# Editing a nanobody against the antitoxin PezA

A lysine in a loop just past a helix marks this site on PezA, an antitoxin from Lachnospiraceae. The starting nanobody surrounds it with side chains and also reaches along the helix.

Target sequence: MSEGKKIREVRIALKLTLEEFGSKVGVTKAAMSNIEKGNRNVTEQMRKAICREFNVNYDWLMYGDGEMFSDLPQTFLDELCRQHNMDDFDRQLIEFYLTLDAGCREALKKHIRETLSHKKDSPQ

Starting nanobody: EVKLVESGGGLVQPGGSLRLSCAASGSISRFELMGWYRQTPGKQRDLVADILRSGRILYGDSVKGRFTISRDNTKNTVYLQMNSLKPEDTAVYYCYGYTSSDVKYWGQGTQVTVSS

Structure prediction before any mutation:
């Protein structure tokens, strides 16, 4: 599925007109129509704006991987990180973990539990 | 003009199941999205489930894992299978459709009551 068609599916799922959707991401109705039709390329800035404004999963939009919408709103993650004094790397780790499939998460948890269950990770 | 008619509502005990149907008077292929909303008195309508033309399905958080939306294009009907019903699921359930021309169609609603 083309990226333009994916963006159209996002707009339809949100039940927004071209004008309403475009206004939220800073483009005209005509620009949105051309993007959806594939007559205009989707820039990285546009992808990030869509993901931020509508909580769209970037990997889904770009590659078709995972769910259309993220489980956590981007503004929620920003607030959570600010409340807990987390830096950009902390944020990236949270986003990374949330983007893993269930099998990958279980494998990672298993490995971490095995490592943490030892009182020493290396000889003193 | 397309009409949407819900059926299958009723009274059921907690833990029970119901299947709602939404029959369209015309082809449902004209809809980019069809789905279900529900409303309790004094509250706004809440999303229950969407099914997109592509077959992609989206559920509201409170019903995920318990409800299943499906469609039958040959019967022009969308279904909502509701399992493990809770008193909190008591509401009027509305079928709706959304077209490529941004027109929304709503059914009349069907009452679902979950009570012991």

Every structure and binding effect described here is computed, not measured. Numbering is sequential along each chain, with no antibody scheme. Each step edits the nanobody and is compared with the running best, initially the starting design.

## Tyr96→Val and Lys104→Trp

In CDR3, Tyr96 packs against that lysine, the target's Lys15, and Lys104 grazes it. Is editing both predicted to be enhancing, neutral or detrimental?

Detrimental. No reliable pose emerges, so the new contacts are unknown. Valine may be too short or tryptophan too bulky.

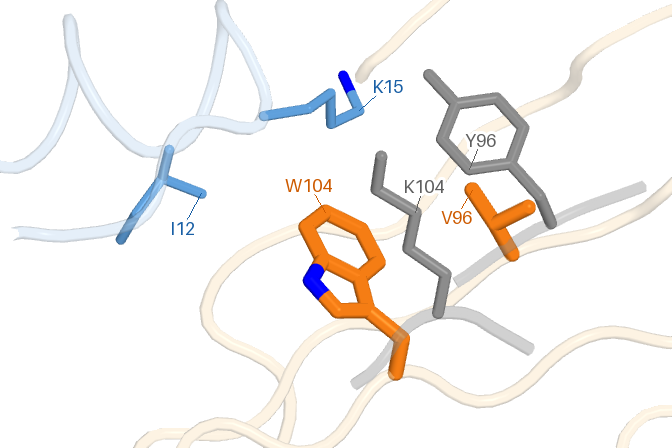
Tyr96→Val and Lys104→Trp near target Ile12 and Lys15, with old side chains gray, new ones orange and target residues blue. Dashes in these pictures mark polar contacts in a single prediction; the text follows the consensus of the predictions, so the two can differ.

## Met34→Val and Tyr98→Phe

Met34 in CDR1 has no lasting target contact. Tyr98 in CDR3 lies against target Ile12 and Lys15 and hydrogen-bonds to the Leu16 backbone. Is the predicted result a stronger binder, a weaker one or no change?

A stronger binder, which becomes the running best. Val34 makes no lasting contact either. Phe98 gives up the hydrogen bond but packs against all three target residues. A nonpolar ring may suit this patch, though neither edit is tried alone.

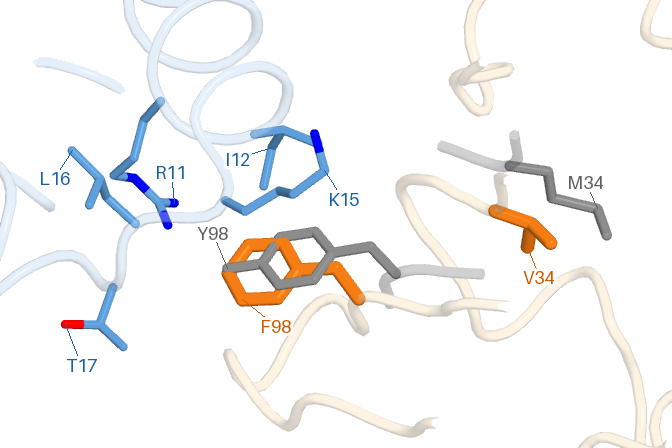
Met34→Val and Tyr98→Phe, with target Ile12, Lys15 and Leu16.

## Tyr96→Arg and Ser100→Gly

Tyr96 rests on target Lys15, while Ser100, also in CDR3, brushes target Arg8. Should these edits go into affinity maturation?

No; they are predicted to undermine binding badly, and the pose becomes uncertain. Arginine may repel the target's lysine, and glycine may loosen the loop.

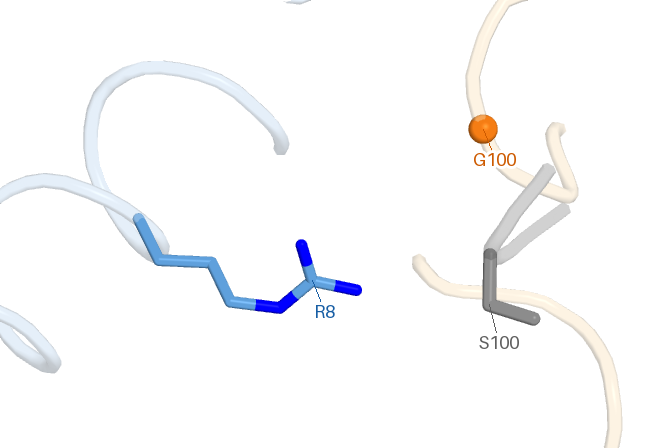
Ser100→Gly near target Arg8, overlaid on the earlier pose.

## Glu32→Met and Phe98→Tyr

Glu32 in CDR1 forms a salt bridge with target Arg8 and leans on Ile12. Phe98 covers target Ile12, Lys15 and Leu16. How does the predicted effect on affinity classify?

Strongly detrimental, with no dependable pose. Since the starting design docks with Tyr98, suspicion falls more on methionine, which cannot form the salt bridge.

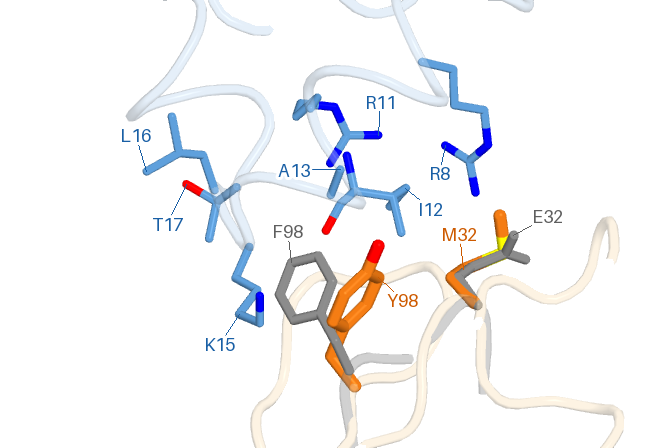
Glu32→Met and Phe98→Tyr, overlaid on the earlier pose, with target Arg8, Ile12, Lys15 and Leu16.

## Glu32→Trp and Leu33→Trp

Glu32 pairs with target Arg8, and its neighbor Leu33 sits against target Ile12 and Lys15. Stronger, weaker or unchanged in the prediction?

Much weaker, and the nanobody cannot be placed with confidence. The acid is gone, and two large rings probably crowd the target's helix.

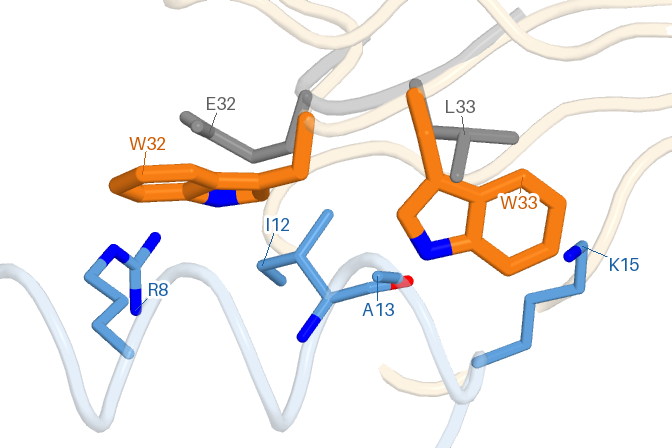
Glu32→Trp and Leu33→Trp, overlaid on the earlier pose, with target Arg8, Ile12 and Lys15.

## Glu32→Asp and Phe98→Leu

Glu32 and Phe98 share target Ile12, the first also reaching Arg8 and the second Lys15 and Leu16. Do these smaller replacements belong in the maturation round?

No; predicted binding falls sharply. Asp32 keeps the salt bridge but leaves Ile12, while Leu98 touches only Ile12. The binder's Asp102 gains a bridge to target Arg8 but leaves Thr17. Binder Leu33 also loses target Lys15, and binder Arg56 its bridge to target Glu9. Preserving charge and hydrophobicity seems insufficient when reach shrinks.

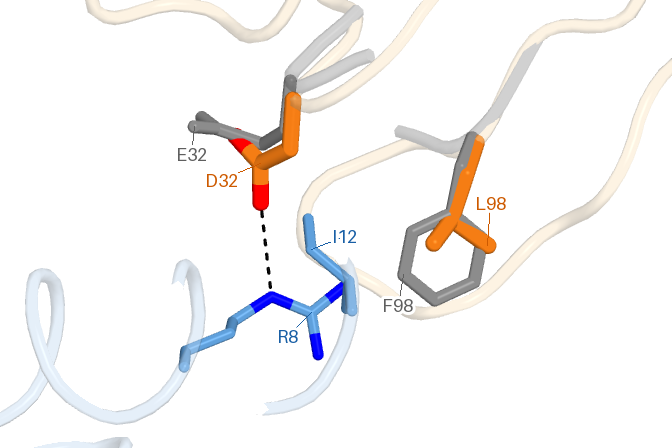
Glu32→Asp and Phe98→Leu near target Arg8 and Ile12, with the earlier binder overlaid on the new pose.

## Ile28→Leu

Ile28 in CDR1 has no persistent contact with PezA. Is leucine expected to enhance affinity, harm it or be neutral?

Neutral, and the running best stands. Leu28 also stays off the target, which probably explains the tolerance. Binder Leu52 loses its packing on target Ile12, and Phe98 on target Leu16, at no evident cost.

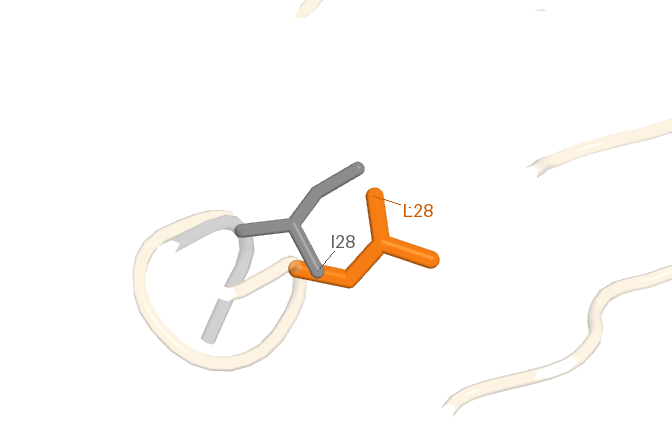
Ile28→Leu, with no target residue near enough to draw.

## Tyr96→Met

Tyr96 presses against target Lys15. Which bin does methionine fall into: stronger, weaker or no predicted change?

Essentially no change, so tyrosine stays. Met96 still packs on the lysine, although binder Phe98 slips off target Leu16. A long, uncharged chain apparently can stand in for the ring.

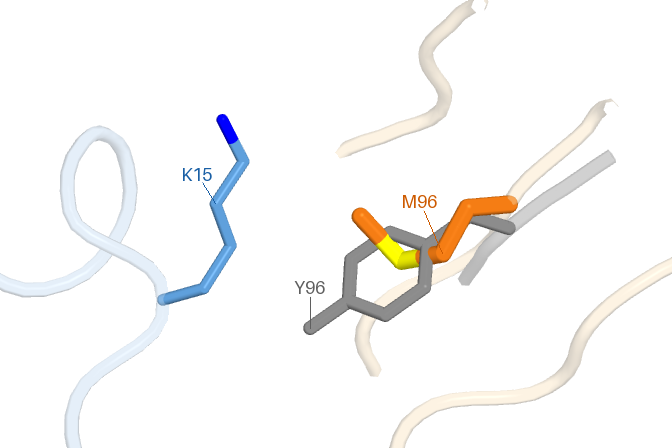
Tyr96→Met beside target Lys15.

## Glu32→Ala and Tyr96→Gly

Glu32 holds target Arg8 and Ile12, and Tyr96 flanks target Lys15. Is this pair worth taking forward?

No; modelled binding suffers greatly, and no trustworthy pose remains. Trimming both side chains presumably removes a salt bridge and a packing surface at once.

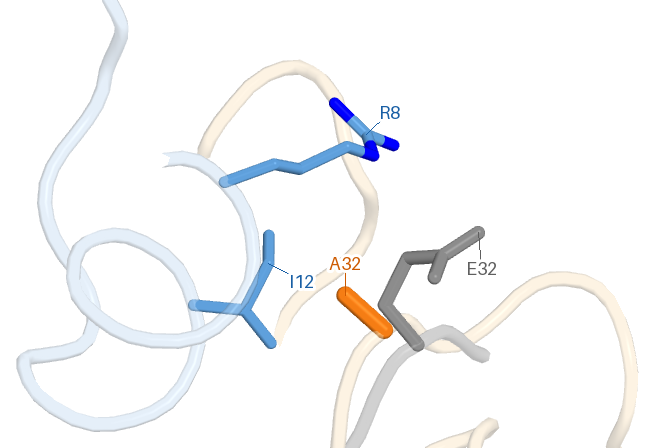
Glu32→Ala, overlaid on the earlier pose, near target Arg8 and Ile12.

## Thr99→Ser and Val103→Glu

Neither of these CDR3 residues touches the target consistently. Is the computed effect enhancing, neutral or detrimental?

Enhancing, and both edits join the running best. Ser99 and Glu103 make no steady contact either, so contacts do not explain the gain. A change in loop shape or charge is possible.

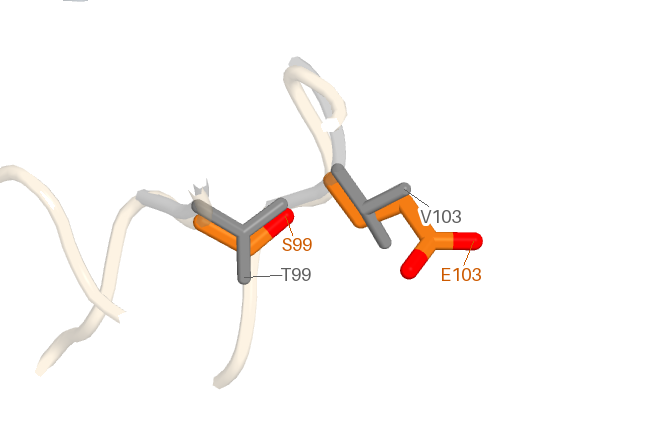
Thr99→Ser and Val103→Glu, with no target residue within drawing range.

## Leu52→Phe and Leu58→Tyr

In CDR2, Leu52 rests on target Ile12, and Leu58 skims target Ala13 and Phe69. Do two aromatic rings give a stronger, weaker or unchanged binder in the model?

A far weaker one. Phe52 spreads over target Glu9, Ile12 and Ala13. Tyr58 meets target Met68, which binder Arg56 no longer packs against. The rings add contacts, but their bulk may disturb the fit.

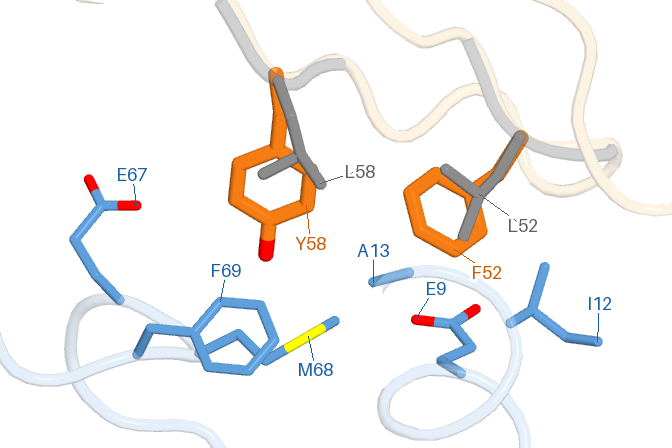
Leu52→Phe and Leu58→Tyr, with target Glu9, Ile12, Ala13, Met68 and Phe69.

## Leu58→Ile and Phe98→Leu

Leu58 lightly touches target Ala13 and Phe69, while Phe98 spans target Ile12, Lys15 and Leu16. Should maturation include these edits?

No; they are expected to weaken binding greatly. Ile58 keeps its faint contacts, but Leu98 again reaches only Ile12. Binder Leu52 shifts from target Ile12 to Glu9, and Asp102 loses a hydrogen bond to the target's Leu18 backbone. Both Leu98 variants fare poorly, suggesting that the ring matters, though each carries another edit.

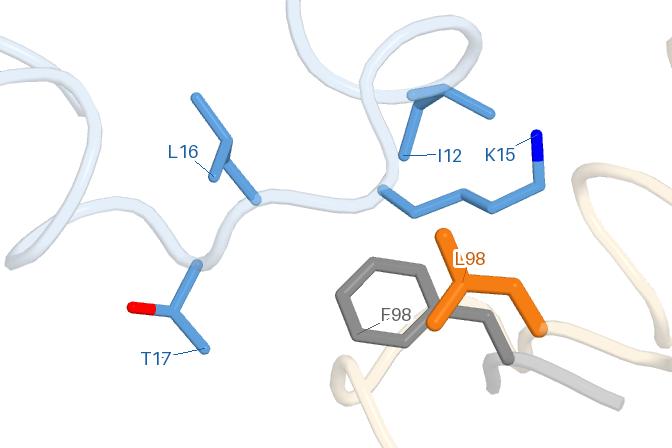
Phe98→Leu, with target Ile12, Lys15, Leu16 and Thr17.

## Leu52→Phe and Asp102→Asn

Leu52 contacts target Ile12. Asp102 in CDR3 forms a salt bridge with target Arg11, packs on Thr17 and hydrogen-bonds to the Leu18 backbone. Enhancing, neutral or detrimental to predicted affinity?

Severely detrimental. Asn102 keeps Thr17, but has only a hydrogen bond to Arg11 and none to Leu18. Phe52 again covers target Glu9, Ile12 and Ala13, and binder Arg56 adds packing on Glu9. The lost charge, the added bulk or both could be responsible.

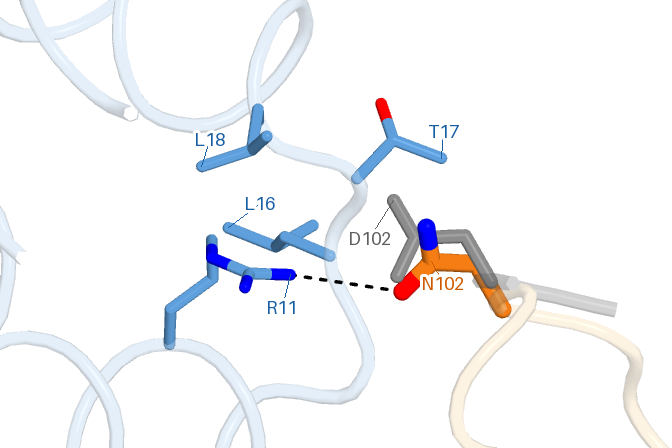
Asp102→Asn, with target Arg11, Thr17 and Leu18.

## Asp102→Glu

Asp102 engages target Arg11, Thr17 and the Leu18 backbone. With a longer acid, is the binder predicted to be stronger, weaker or the same?

Stronger, making this the running best. Glu102 has the same contacts, so they alone do not account for the improvement. Its extra carbon may let the carboxylate reach its partners with less strain.

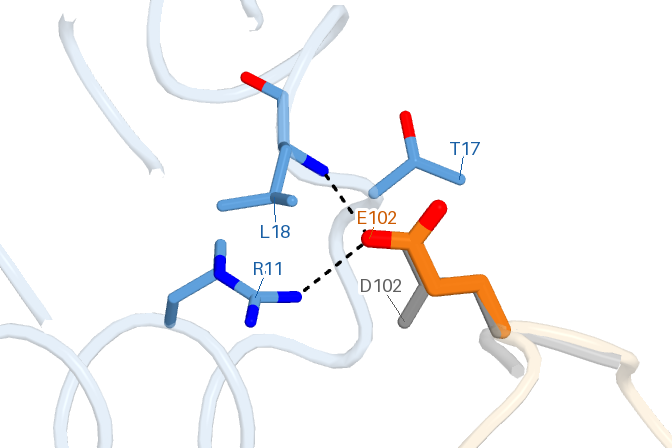
Asp102→Glu, with target Arg11, Thr17 and Leu18.

## Asp50→Glu and Tyr96→Trp

Asp50 in CDR2 forms a salt bridge with target Lys15, and Tyr96 packs against the same residue. Should these larger side chains be adopted?

No; computed binding drops steeply. Glu50 keeps the bridge and Trp96 the packing, so the contacts offer no explanation. The space around the lysine may be too tight for one or both.

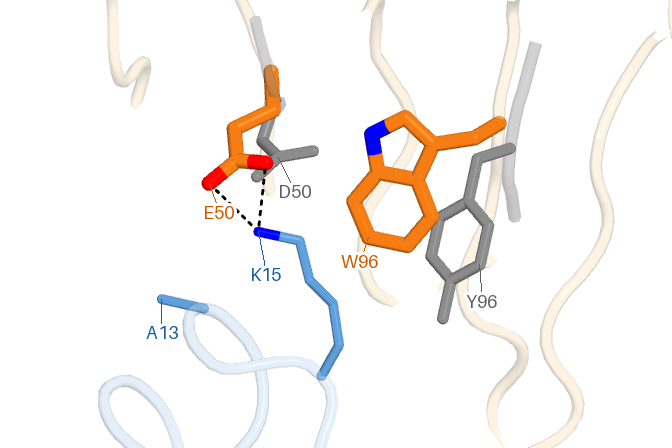
Asp50→Glu and Tyr96→Trp, with target Ala13 and Lys15.

## Arg56→Tyr

Arg56 in CDR2 pairs with target Glu9 and lies against Met68. Is tyrosine predicted to be enhancing, neutral or detrimental?

Neutral, so arginine remains. Tyr56 loses the salt bridge but packs on Met68 and hydrogen-bonds to its backbone, while binder Leu58 gains packing on target Phe69. These contacts may offset the loss.

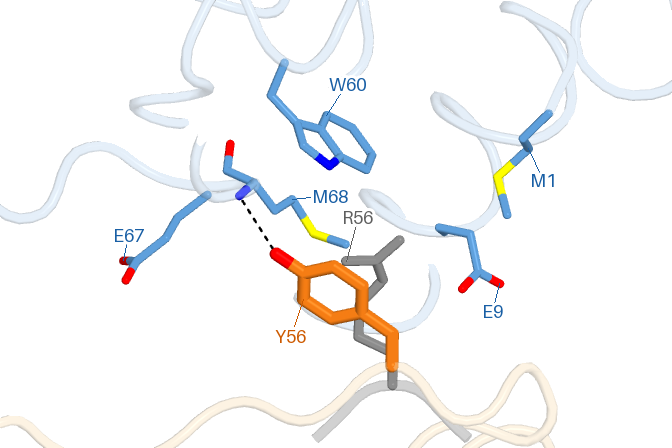
Arg56→Tyr, with target Glu9, Trp60 and Met68.

## What this target wants from a binder

The overall best design carries Met34→Val, Tyr98→Phe, Thr99→Ser, Asp102→Glu and Val103→Glu. It is predicted to bind far better than the starting nanobody, with a confidently modelled interface.

Final nanobody: EVKLVESGGGLVQPGGSLRLSCAASGSISRFELVGWYRQTPGKQRDLVADILRSGRILYGDSVKGRFTISRDNTKNTVYLQMNSLKPEDTAVYYCYGFSSSEEKYWGQGTQVTVSS

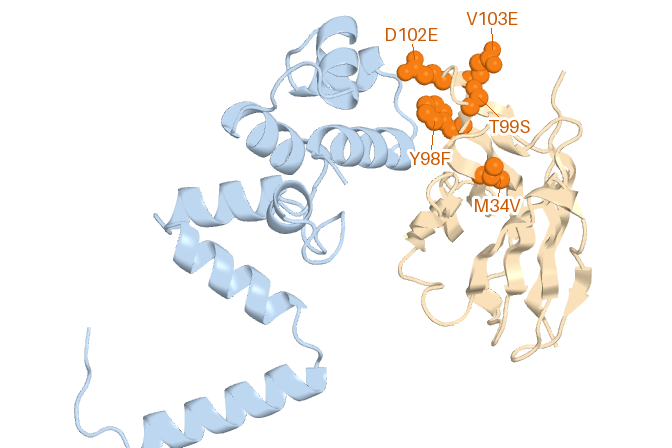
The final complex, with the target pale blue, the binder pale orange and the side chains that differ from the start as orange spheres.

The predictions favor an acid facing each of three positive target residues: binder Glu32 at Arg8, Asp50 at Lys15 and Glu102 at Arg11. Glutamate outperforms aspartate at position 102, the only gain traced to a single edit.

They also favor snug packing over target Ile12 and Lys15. Binder Leu33 and Phe98 cover both, Leu52 adds to Ile12, and Tyr96 and the framework's Tyr37 flank the lysine. Position 96 also accepts methionine. At the edge of the site, binder Ser54 and Arg56 meet target Glu9, though tyrosine serves about as well at 56.

The predictions argue against replacing Glu32, neutralizing position 102, shrinking Phe98 to leucine, or putting larger rings at 33, 52, 58 or 96. These cautions all come from paired edits, so blame for any one residue remains an inference.